# Reshaping a nanobody against a wasp VHL-domain protein

Our target was a von Hippel-Lindau disease tumour suppressor beta domain-containing protein from Vespidae, possibly just one domain of it: MAENEVPFLRSLDNSQISFVRFTNCTTRTVALYWIDYQGQAISYGTLYPGSYVDIDTFVTHPWIFVDDETKERFLVNQRDVFFPEPWLEKYLNARRQYLPHRIDRTNAKIMIPMYTLLELSLRAIQNSLKYKEQVYKLDIPRSLQYELATRLPSKNNNQEDS

We began with this nanobody, numbered sequentially rather than by an antibody scheme: QVQLQESGGGLVQAGGSLRLSCAASGRTSSLFRMGWFRQAPGKEREFVAAVILNFGTTYYADSVKGRFTISRDNAKNTVFLQMNSLKPEDTAVYYCAGAPPPGSPSRSGDYDYWGKGTQVTVSS

A model of the two together, with the target as the first chain:
């Protein structure tokens, strides 16, 4: 929501280190992207199902994860963008008696989104349509027409390039 | 705390091949990206190739795709640049660079460690 209507996602600084393990908990090959200081997604590689990678990163540096084949976004902690947490803040929040003798990595588990039956149905309909004008011809409730229309482009109604 | 040493440069005829090596020493556990940059006289330093050491993912400048191959030997912390089908415009000092994550593979300002460079001269 906010990201679609506000300045884009980017890395800001290298002031706070974060120690992360990205674990592919899906049955798909996951492509990892680091979002750079200009907001460009930089491919860092892929993870096969069940595999992981340890990365030393920074708090303001966003990471995203996609299905290597379909390019659909995966989730970490129910979000489609991962923001690393500061190493020291993690242990201060758990109280100082839990400070480890070794660096403990945040395990960021990459998961396939769990969609409701409604959401799966909307995605199936969306994939069979081309333009939002087609949505208004469907015999479905108005609230669902609105939701589905937000997912499709308009047919040529304001385009210079098409 | 990381030292990079290039080798393998020299004079070669157009159409020939060279293999550059970059050996890393010191606190090499901090290295996550390694790459090659080059600088011809009177020109700005430009990106050639890079590899993400943990993943093996490689990146190439458009001018070298299909001719150059970057590879690595993680057991020795050594990165190689195999340069085939060399052209006179490939003549430059080639620099090895390294950095901890994260950063852009292709941006020189995102690399922390630099070698002294090795000259590659391609005669026509």
């Amino acid at each position: 929501m906010a990201e679609n209507e506000v300045p884009f996602l980017r890395s800001l600084d290298n002031s706070q280190i974060s120690f992360v393990r990205f674990t592919n908990c899906t049955t798909r090959t996951v492509a990892l992207y680091w979002i750079d200081y200009q907001g460009q997604a930089i491919s860092y590689g892929t993870l096969y199902p069940g595999s992981y990678v340890d990365i030393d990163t920074f708090v303001t540096h966003p990471w995203i994860f996609v299905d290597d084949e379909t390019k659909e976004r995966f989730l970490v902690n129910q979000r489609d963008v991962f923001f690393p947490e500061p190493w020291l803040e993690k242990y201060l929040n758990a109280r100082r008696q839990y400070l480890p003798h070794r660096i403990d990595r945040t395990n960021a588990k990459i998961m396939i989104p769990m969609y409701t039956l409604l959401e799966l149905s909307l995605r199936a309909i969306q994939n069979s349509l081309k333009y939002k004008e087609q949505v208004y011809k469907l015999d479905i409730p108005r609230s669902l027409q609105y939701e589905l229309a937000t997912r499709l482009p308009s047919k040529n109604n304001n385009q210079e390039d098409s | 705390q990381v030292q990079l040493q290039e080798s393998g440069g020299g004079l070669v005829q157009a159409g020939g091949s060279l293999r550059l090596s970059c050996a890393a020493s010191g606190r090499t556990s901090s290295l996550f990206r390694m790459g090659w940059f080059r600088q011809a006289p009177g020109k700005e330093r430009e990106f050639v190739a890079a590899v993400i050491l943990n993943f093996g993912t490689t990146y190439y400048a458009d001018s070298v795709k299909g001719r150059f191959t970057i590879s690595r030997d993680n057991a020795k912390n050594t990165v190689f640049l195999q340069m085939n089908s060399l052209k006179p415009e490939d003549t430059a000092v080639y620099y090895c660079a390294g950095a901890p994550p994260p950063g852009s593979p292709s941006r020189s300002g995102d690399y922390d460690y630099w070698g002294k460079g090795t000259q590659v001269t391609v005669s026509s």

The site was mostly beta strand, including target Ile42 to Leu47 and Val53 to Phe58, with Trp34 and Trp63 nearby. All three of the binder's CDR loops reached it. Every structure and binding effect here is a model's estimate, not a measurement. Each step mutated the best design so far, the reference, and was compared with it.

## Phenylalanine 55 to serine

Binding was evaluated for phenylalanine 55 to serine, which was predicted to hurt it badly. In CDR2, the ring had lain across target Tyr44, Gly45, Thr46, Leu47 and Val53. A small, polar serine presumably could not cover that patch, and the model found no convincing pose.

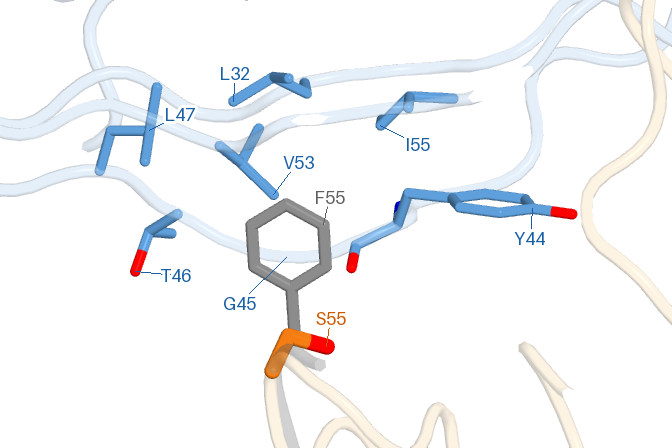
Phenylalanine 55 to serine, overlaid on the earlier pose near target Tyr44, Leu47 and Val53, with the old side chain gray, the new orange and target residues blue. Here and below, any dashes link polar atoms that lie close in one sampled model; only those that persist from model to model count as bonds in the text.

## Proline 101 to phenylalanine, aspartate 110 to valine

The predicted binding change for proline 101 to phenylalanine with aspartate 110 to valine, both in CDR3, was a decrease. The proline had grazed target Asp56 and Phe58; the ring packed against both and reached Ile17. Meanwhile, valine lost the aspartate's faint contact with target Tyr37. This step alone could not separate the two effects.

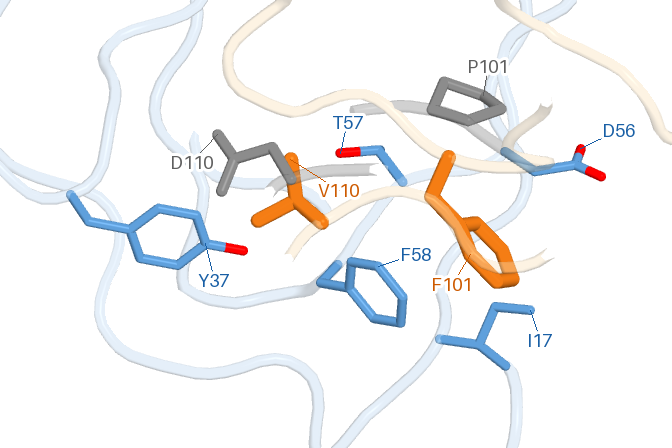
Proline 101 to phenylalanine and aspartate 110 to valine, with target Ile17, Tyr37, Asp56 and Phe58.

## Phenylalanine 55 to serine, proline 102 to alanine

In this binder, phenylalanine 55 to serine with proline 102 to alanine reduced predicted binding, though less than the serine alone. Serine only brushed target Tyr44 and Gly45. Alanine gave up proline's packing on target Trp34, Phe58 and Trp63, but made a backbone-to-backbone hydrogen bond with target Asp56. Unlike proline, alanine has an amide hydrogen to donate, which may explain the partial recovery.

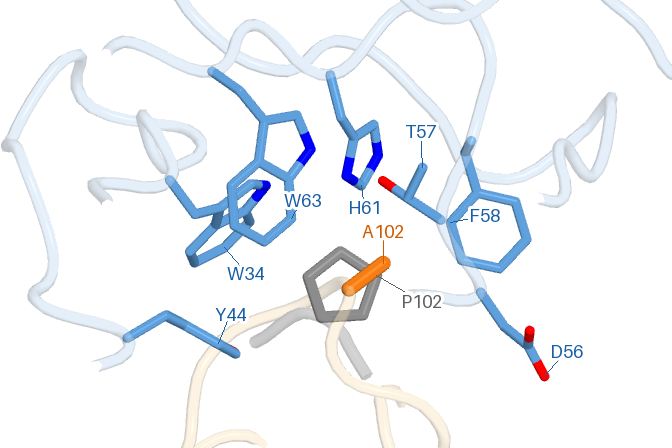
Proline 102 to alanine, with target Trp34, Asp56, Thr57 and Trp63.

## Arginine 33 to tryptophan

We evaluated arginine 33 to tryptophan, which was predicted to hurt binding severely. This CDR1 arginine had hardly reached target Tyr44, yet the mutant had no reliable pose. So faint a contact does not explain the loss; perhaps the large indole disturbed neighbouring loops.

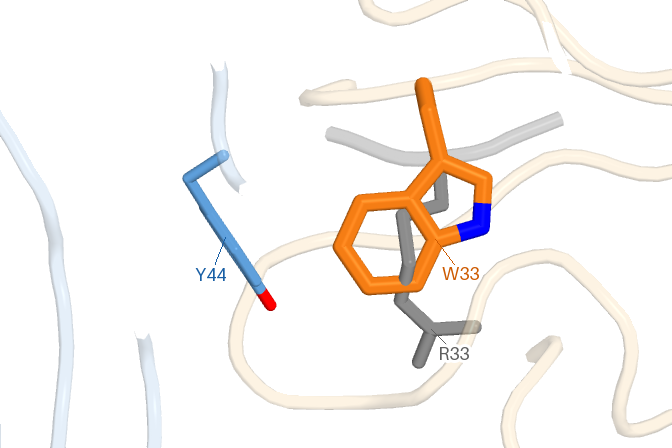
Arginine 33 to tryptophan, beside target Tyr44.

## Phenylalanine 32 to valine, arginine 33 to leucine

For phenylalanine 32 to valine with arginine 33 to leucine, the predicted change was essentially none. The CDR1 ring had rested on target Tyr44 and Ile55, whereas valine just skimmed Tyr44 and leucine made no lasting contact. A new hydrogen bond from binder Asn54 to the backbone of target Asp54 may have compensated. The starting design remained the reference.

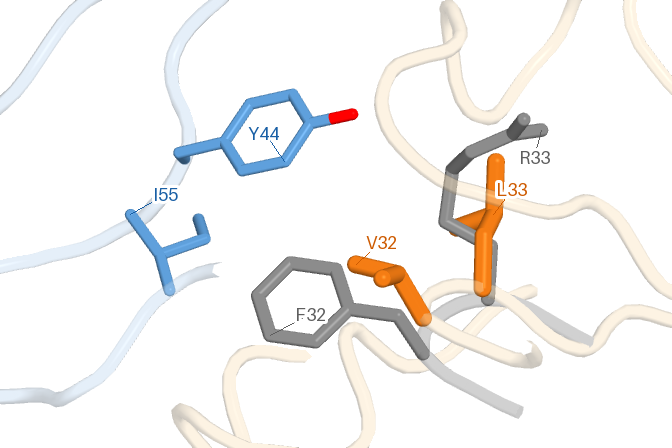
Phenylalanine 32 to valine and arginine 33 to leucine, with target Tyr44 and Ile55.

## Proline 101 to phenylalanine

On its own, proline 101 to phenylalanine boosted predicted binding and gave us a new reference. The ring again covered target Ile17, Asp56 and Phe58, probably burying greasy surface that proline left exposed. Binder Pro102 also gained packing on target Tyr44 and Ile55. The earlier pair's loss therefore pointed to aspartate 110 to valine.

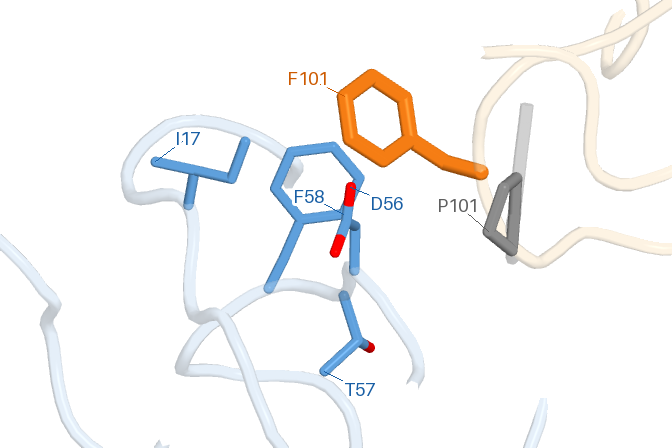
Proline 101 to phenylalanine, with target Ile17, Asp56 and Phe58.

## Arginine 33 to phenylalanine, asparagine 54 to lysine

Binding was evaluated for arginine 33 to phenylalanine with asparagine 54 to lysine, which was predicted to help greatly. Both entered the reference. Phe33 made no stable target contact. In CDR2, asparagine had only grazed target Val53 and Asp54, while lysine packed on Val53 and hydrogen-bonded to the Asp54 backbone, as suits a long carbon chain with a polar tip. Binder Ser104 also gained a hydrogen bond to target Asp36. Neither mutation was tested alone, so the credit stayed with the pair.

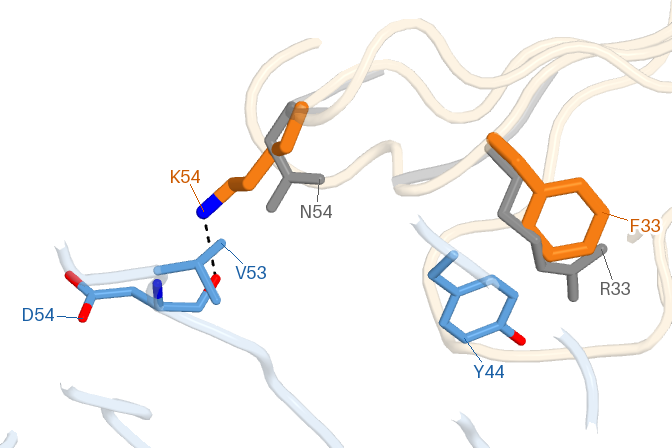
Arginine 33 to phenylalanine and asparagine 54 to lysine, with target Tyr44, Val53 and Asp54.

## Phenylalanine 101 to leucine

The predicted change for phenylalanine 101 to leucine was a large decrease. Leucine kept target Phe58 but lost Ile17 and Asp56, and binder Pro102 lost target Trp34. Being hydrophobic was apparently not enough: like proline, leucine seemed to lack the ring's reach.

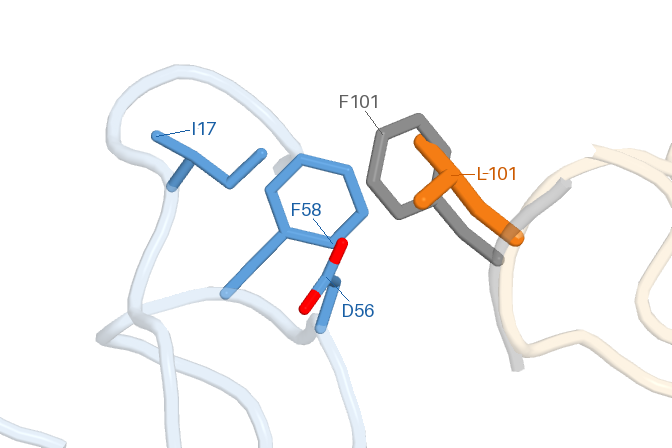
Phenylalanine 101 to leucine, with target Ile17, Asp56 and Phe58.

## Tyrosine 59 to asparagine, glycine 103 to lysine

In this binder, tyrosine 59 to asparagine with glycine 103 to lysine sharply reduced predicted binding. The shorter asparagine lost the CDR2 tyrosine's hydrogen bond to the backbone of target Ser43. Lysine kept glycine's backbone bond to target Tyr44, but may have strained CDR3. Either mutation could have been responsible.

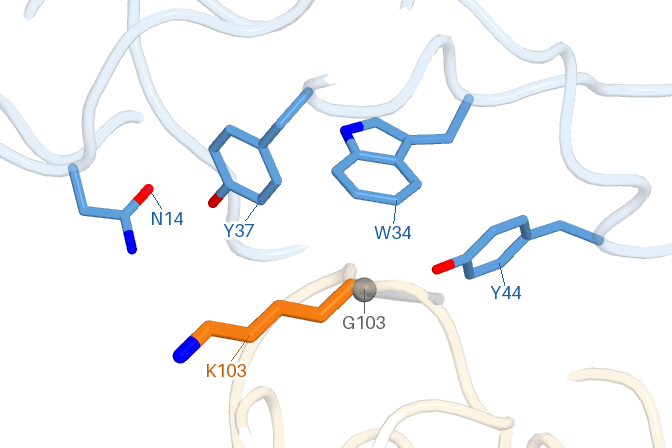
Glycine 103 to lysine, with target Trp34, Tyr37 and Tyr44.

## Proline 102 to arginine, serine 104 to phenylalanine

Next we evaluated proline 102 to arginine with serine 104 to phenylalanine, which was predicted to hurt binding heavily. Proline had nestled among target Trp34, Tyr44, Ile55 and Trp63, and serine had bonded to target Asp36. No trustworthy pose emerged. A long, charged arginine plausibly suited that hydrophobic hollow poorly, though the new ring may have contributed.

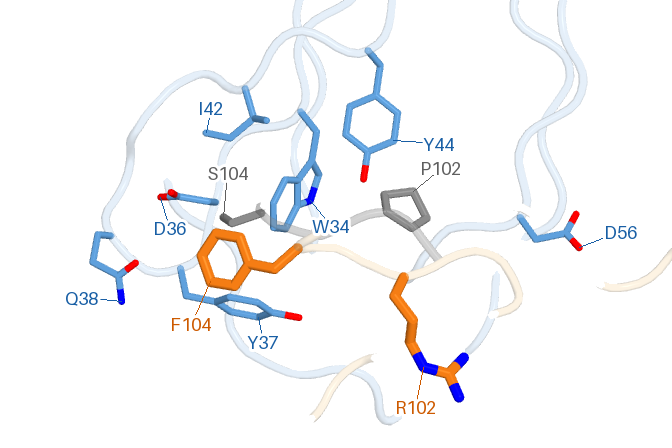
Proline 102 to arginine and serine 104 to phenylalanine, with target Trp34, Asp36 and Tyr44.

## Leucine 53 to phenylalanine, phenylalanine 55 to serine

For leucine 53 to phenylalanine with phenylalanine 55 to serine, the predicted change was a steep decrease, with no dependable pose. Binder Leu53 had made no consistent target contact. A ring there evidently could not replace the one that had covered target Tyr44 to Thr46 and Val53.

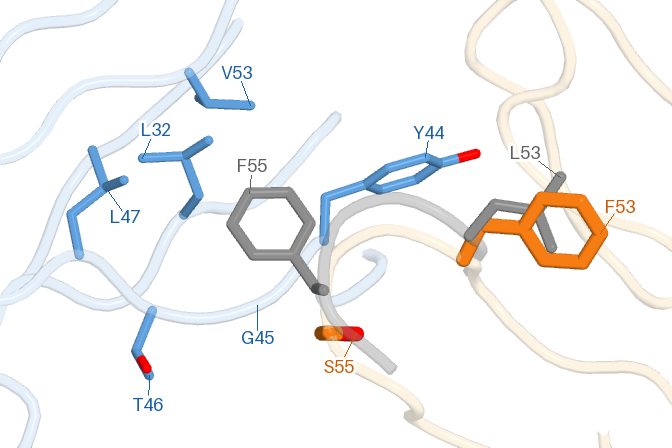
Leucine 53 to phenylalanine and phenylalanine 55 to serine, with target Tyr44, Thr46 and Val53.

## Serine 104 to arginine

Serine 104 to arginine did not appreciably alter predicted binding, and we kept serine. Arginine traded the hydrogen bond to target Asp36 for one to Gln38, and packed on target Trp34, Asp36 and Tyr37. The cost of ordering and desolvating it may have cancelled those extra contacts.

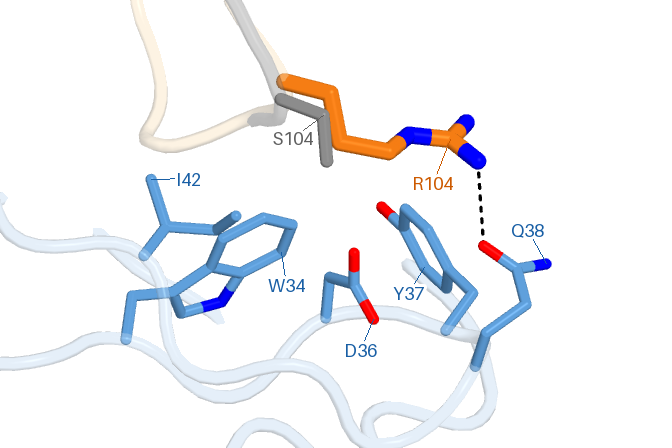
Serine 104 to arginine, with target Trp34, Asp36, Tyr37 and Gln38.

## Phenylalanine 32 to tryptophan

Binding was evaluated for phenylalanine 32 to tryptophan, which was predicted to hurt it greatly. Tryptophan still met target Tyr44 and Ile55, but binder Lys54 lost its packing on target Val53, and binder Ser104 its bond to target Asp36. The larger ring may have crowded its neighbours.

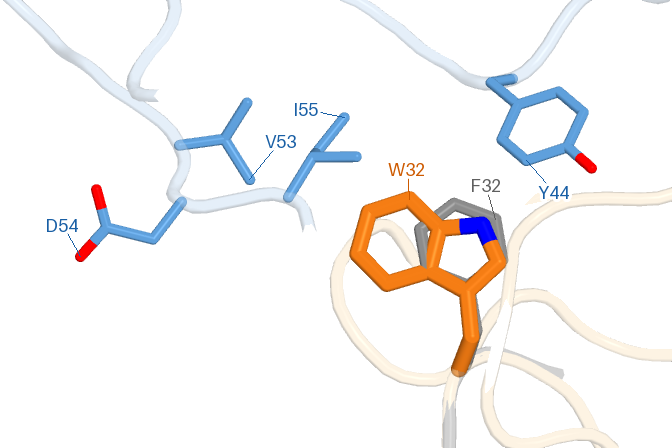
Phenylalanine 32 to tryptophan, with target Tyr44, Val53 and Ile55.

## Phenylalanine 32 to leucine, proline 102 to alanine

The predicted change for phenylalanine 32 to leucine with proline 102 to alanine was an increase, and both joined the reference. Leucine held target Tyr44 and Ile55 with less bulk. Alanine lost target Trp34 and Ile55, but packed on target Tyr44, Thr57 and Trp63 and again bonded backbone to backbone with Asp56. Binder Ser104 exchanged its bond to target Asp36 for packing on Trp34. Alanine's earlier showing suggested that it contributed, but the pair was not separated here.

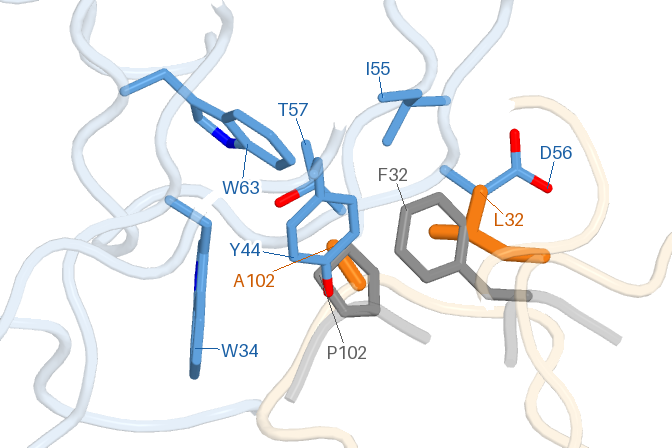
Phenylalanine 32 to leucine and proline 102 to alanine, with target Tyr44, Ile55, Asp56 and Trp63.

## Arginine 107 to methionine

In this binder, arginine 107 to methionine left predicted binding about the same, so arginine stayed. Both side chains leaned on target Tyr37, suggesting that this CDR3 contact did not need a charge.

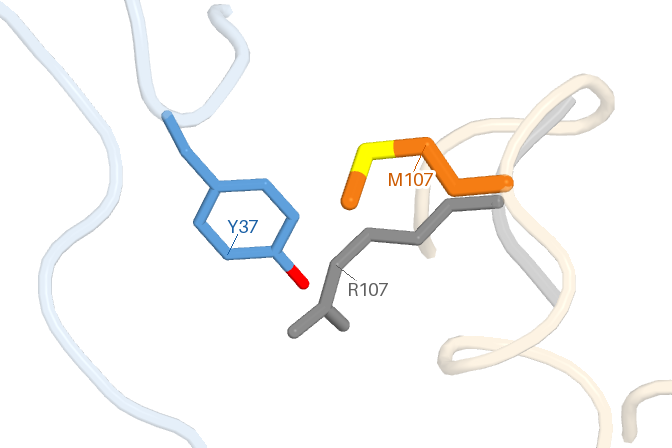
Arginine 107 to methionine, beside target Tyr37.

## What this target wants

The best design carried Leu32, Phe33, Lys54, Phe101 and Ala102. It had a confidently modelled interface and was predicted to bind far better than the start: QVQLQESGGGLVQAGGSLRLSCAASGRTSSLLFMGWFRQAPGKEREFVAAVILKFGTTYYADSVKGRFTISRDNAKNTVFLQMNSLKPEDTAVYYCAGAPFAGSPSRSGDYDYWGKGTQVTVSS

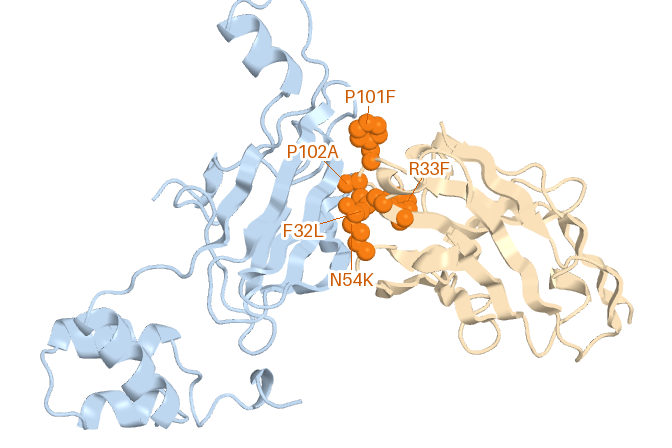
The final complex, with the target pale blue, the binder pale orange and side chains differing from the start as orange spheres.

The predictions favored two aromatic anchors: binder Phe55 across the strand carrying target Tyr44, and binder Phe101 over target Ile17 and Phe58. Around them, they favored a compact alanine at binder position 102, bonding to the backbone of target Asp56, and a medium-sized hydrophobic residue at binder position 32. Binder Lys54 and Phe33 were favored as a pair.

The preferred design also kept binder Thr57 and Tyr59 hydrogen-bonded to the backbone of target Tyr44 and Ser43, binder Gly103 bonded to target Tyr44, and binder Asp110 bonded to target Tyr37. Binder positions 104 and 107 each tolerated a substitution without gain.

The predictions argued against shrinking either anchor, placing tryptophan at binder position 32 or 33, putting valine at 110, or enlarging 102 and 104 together.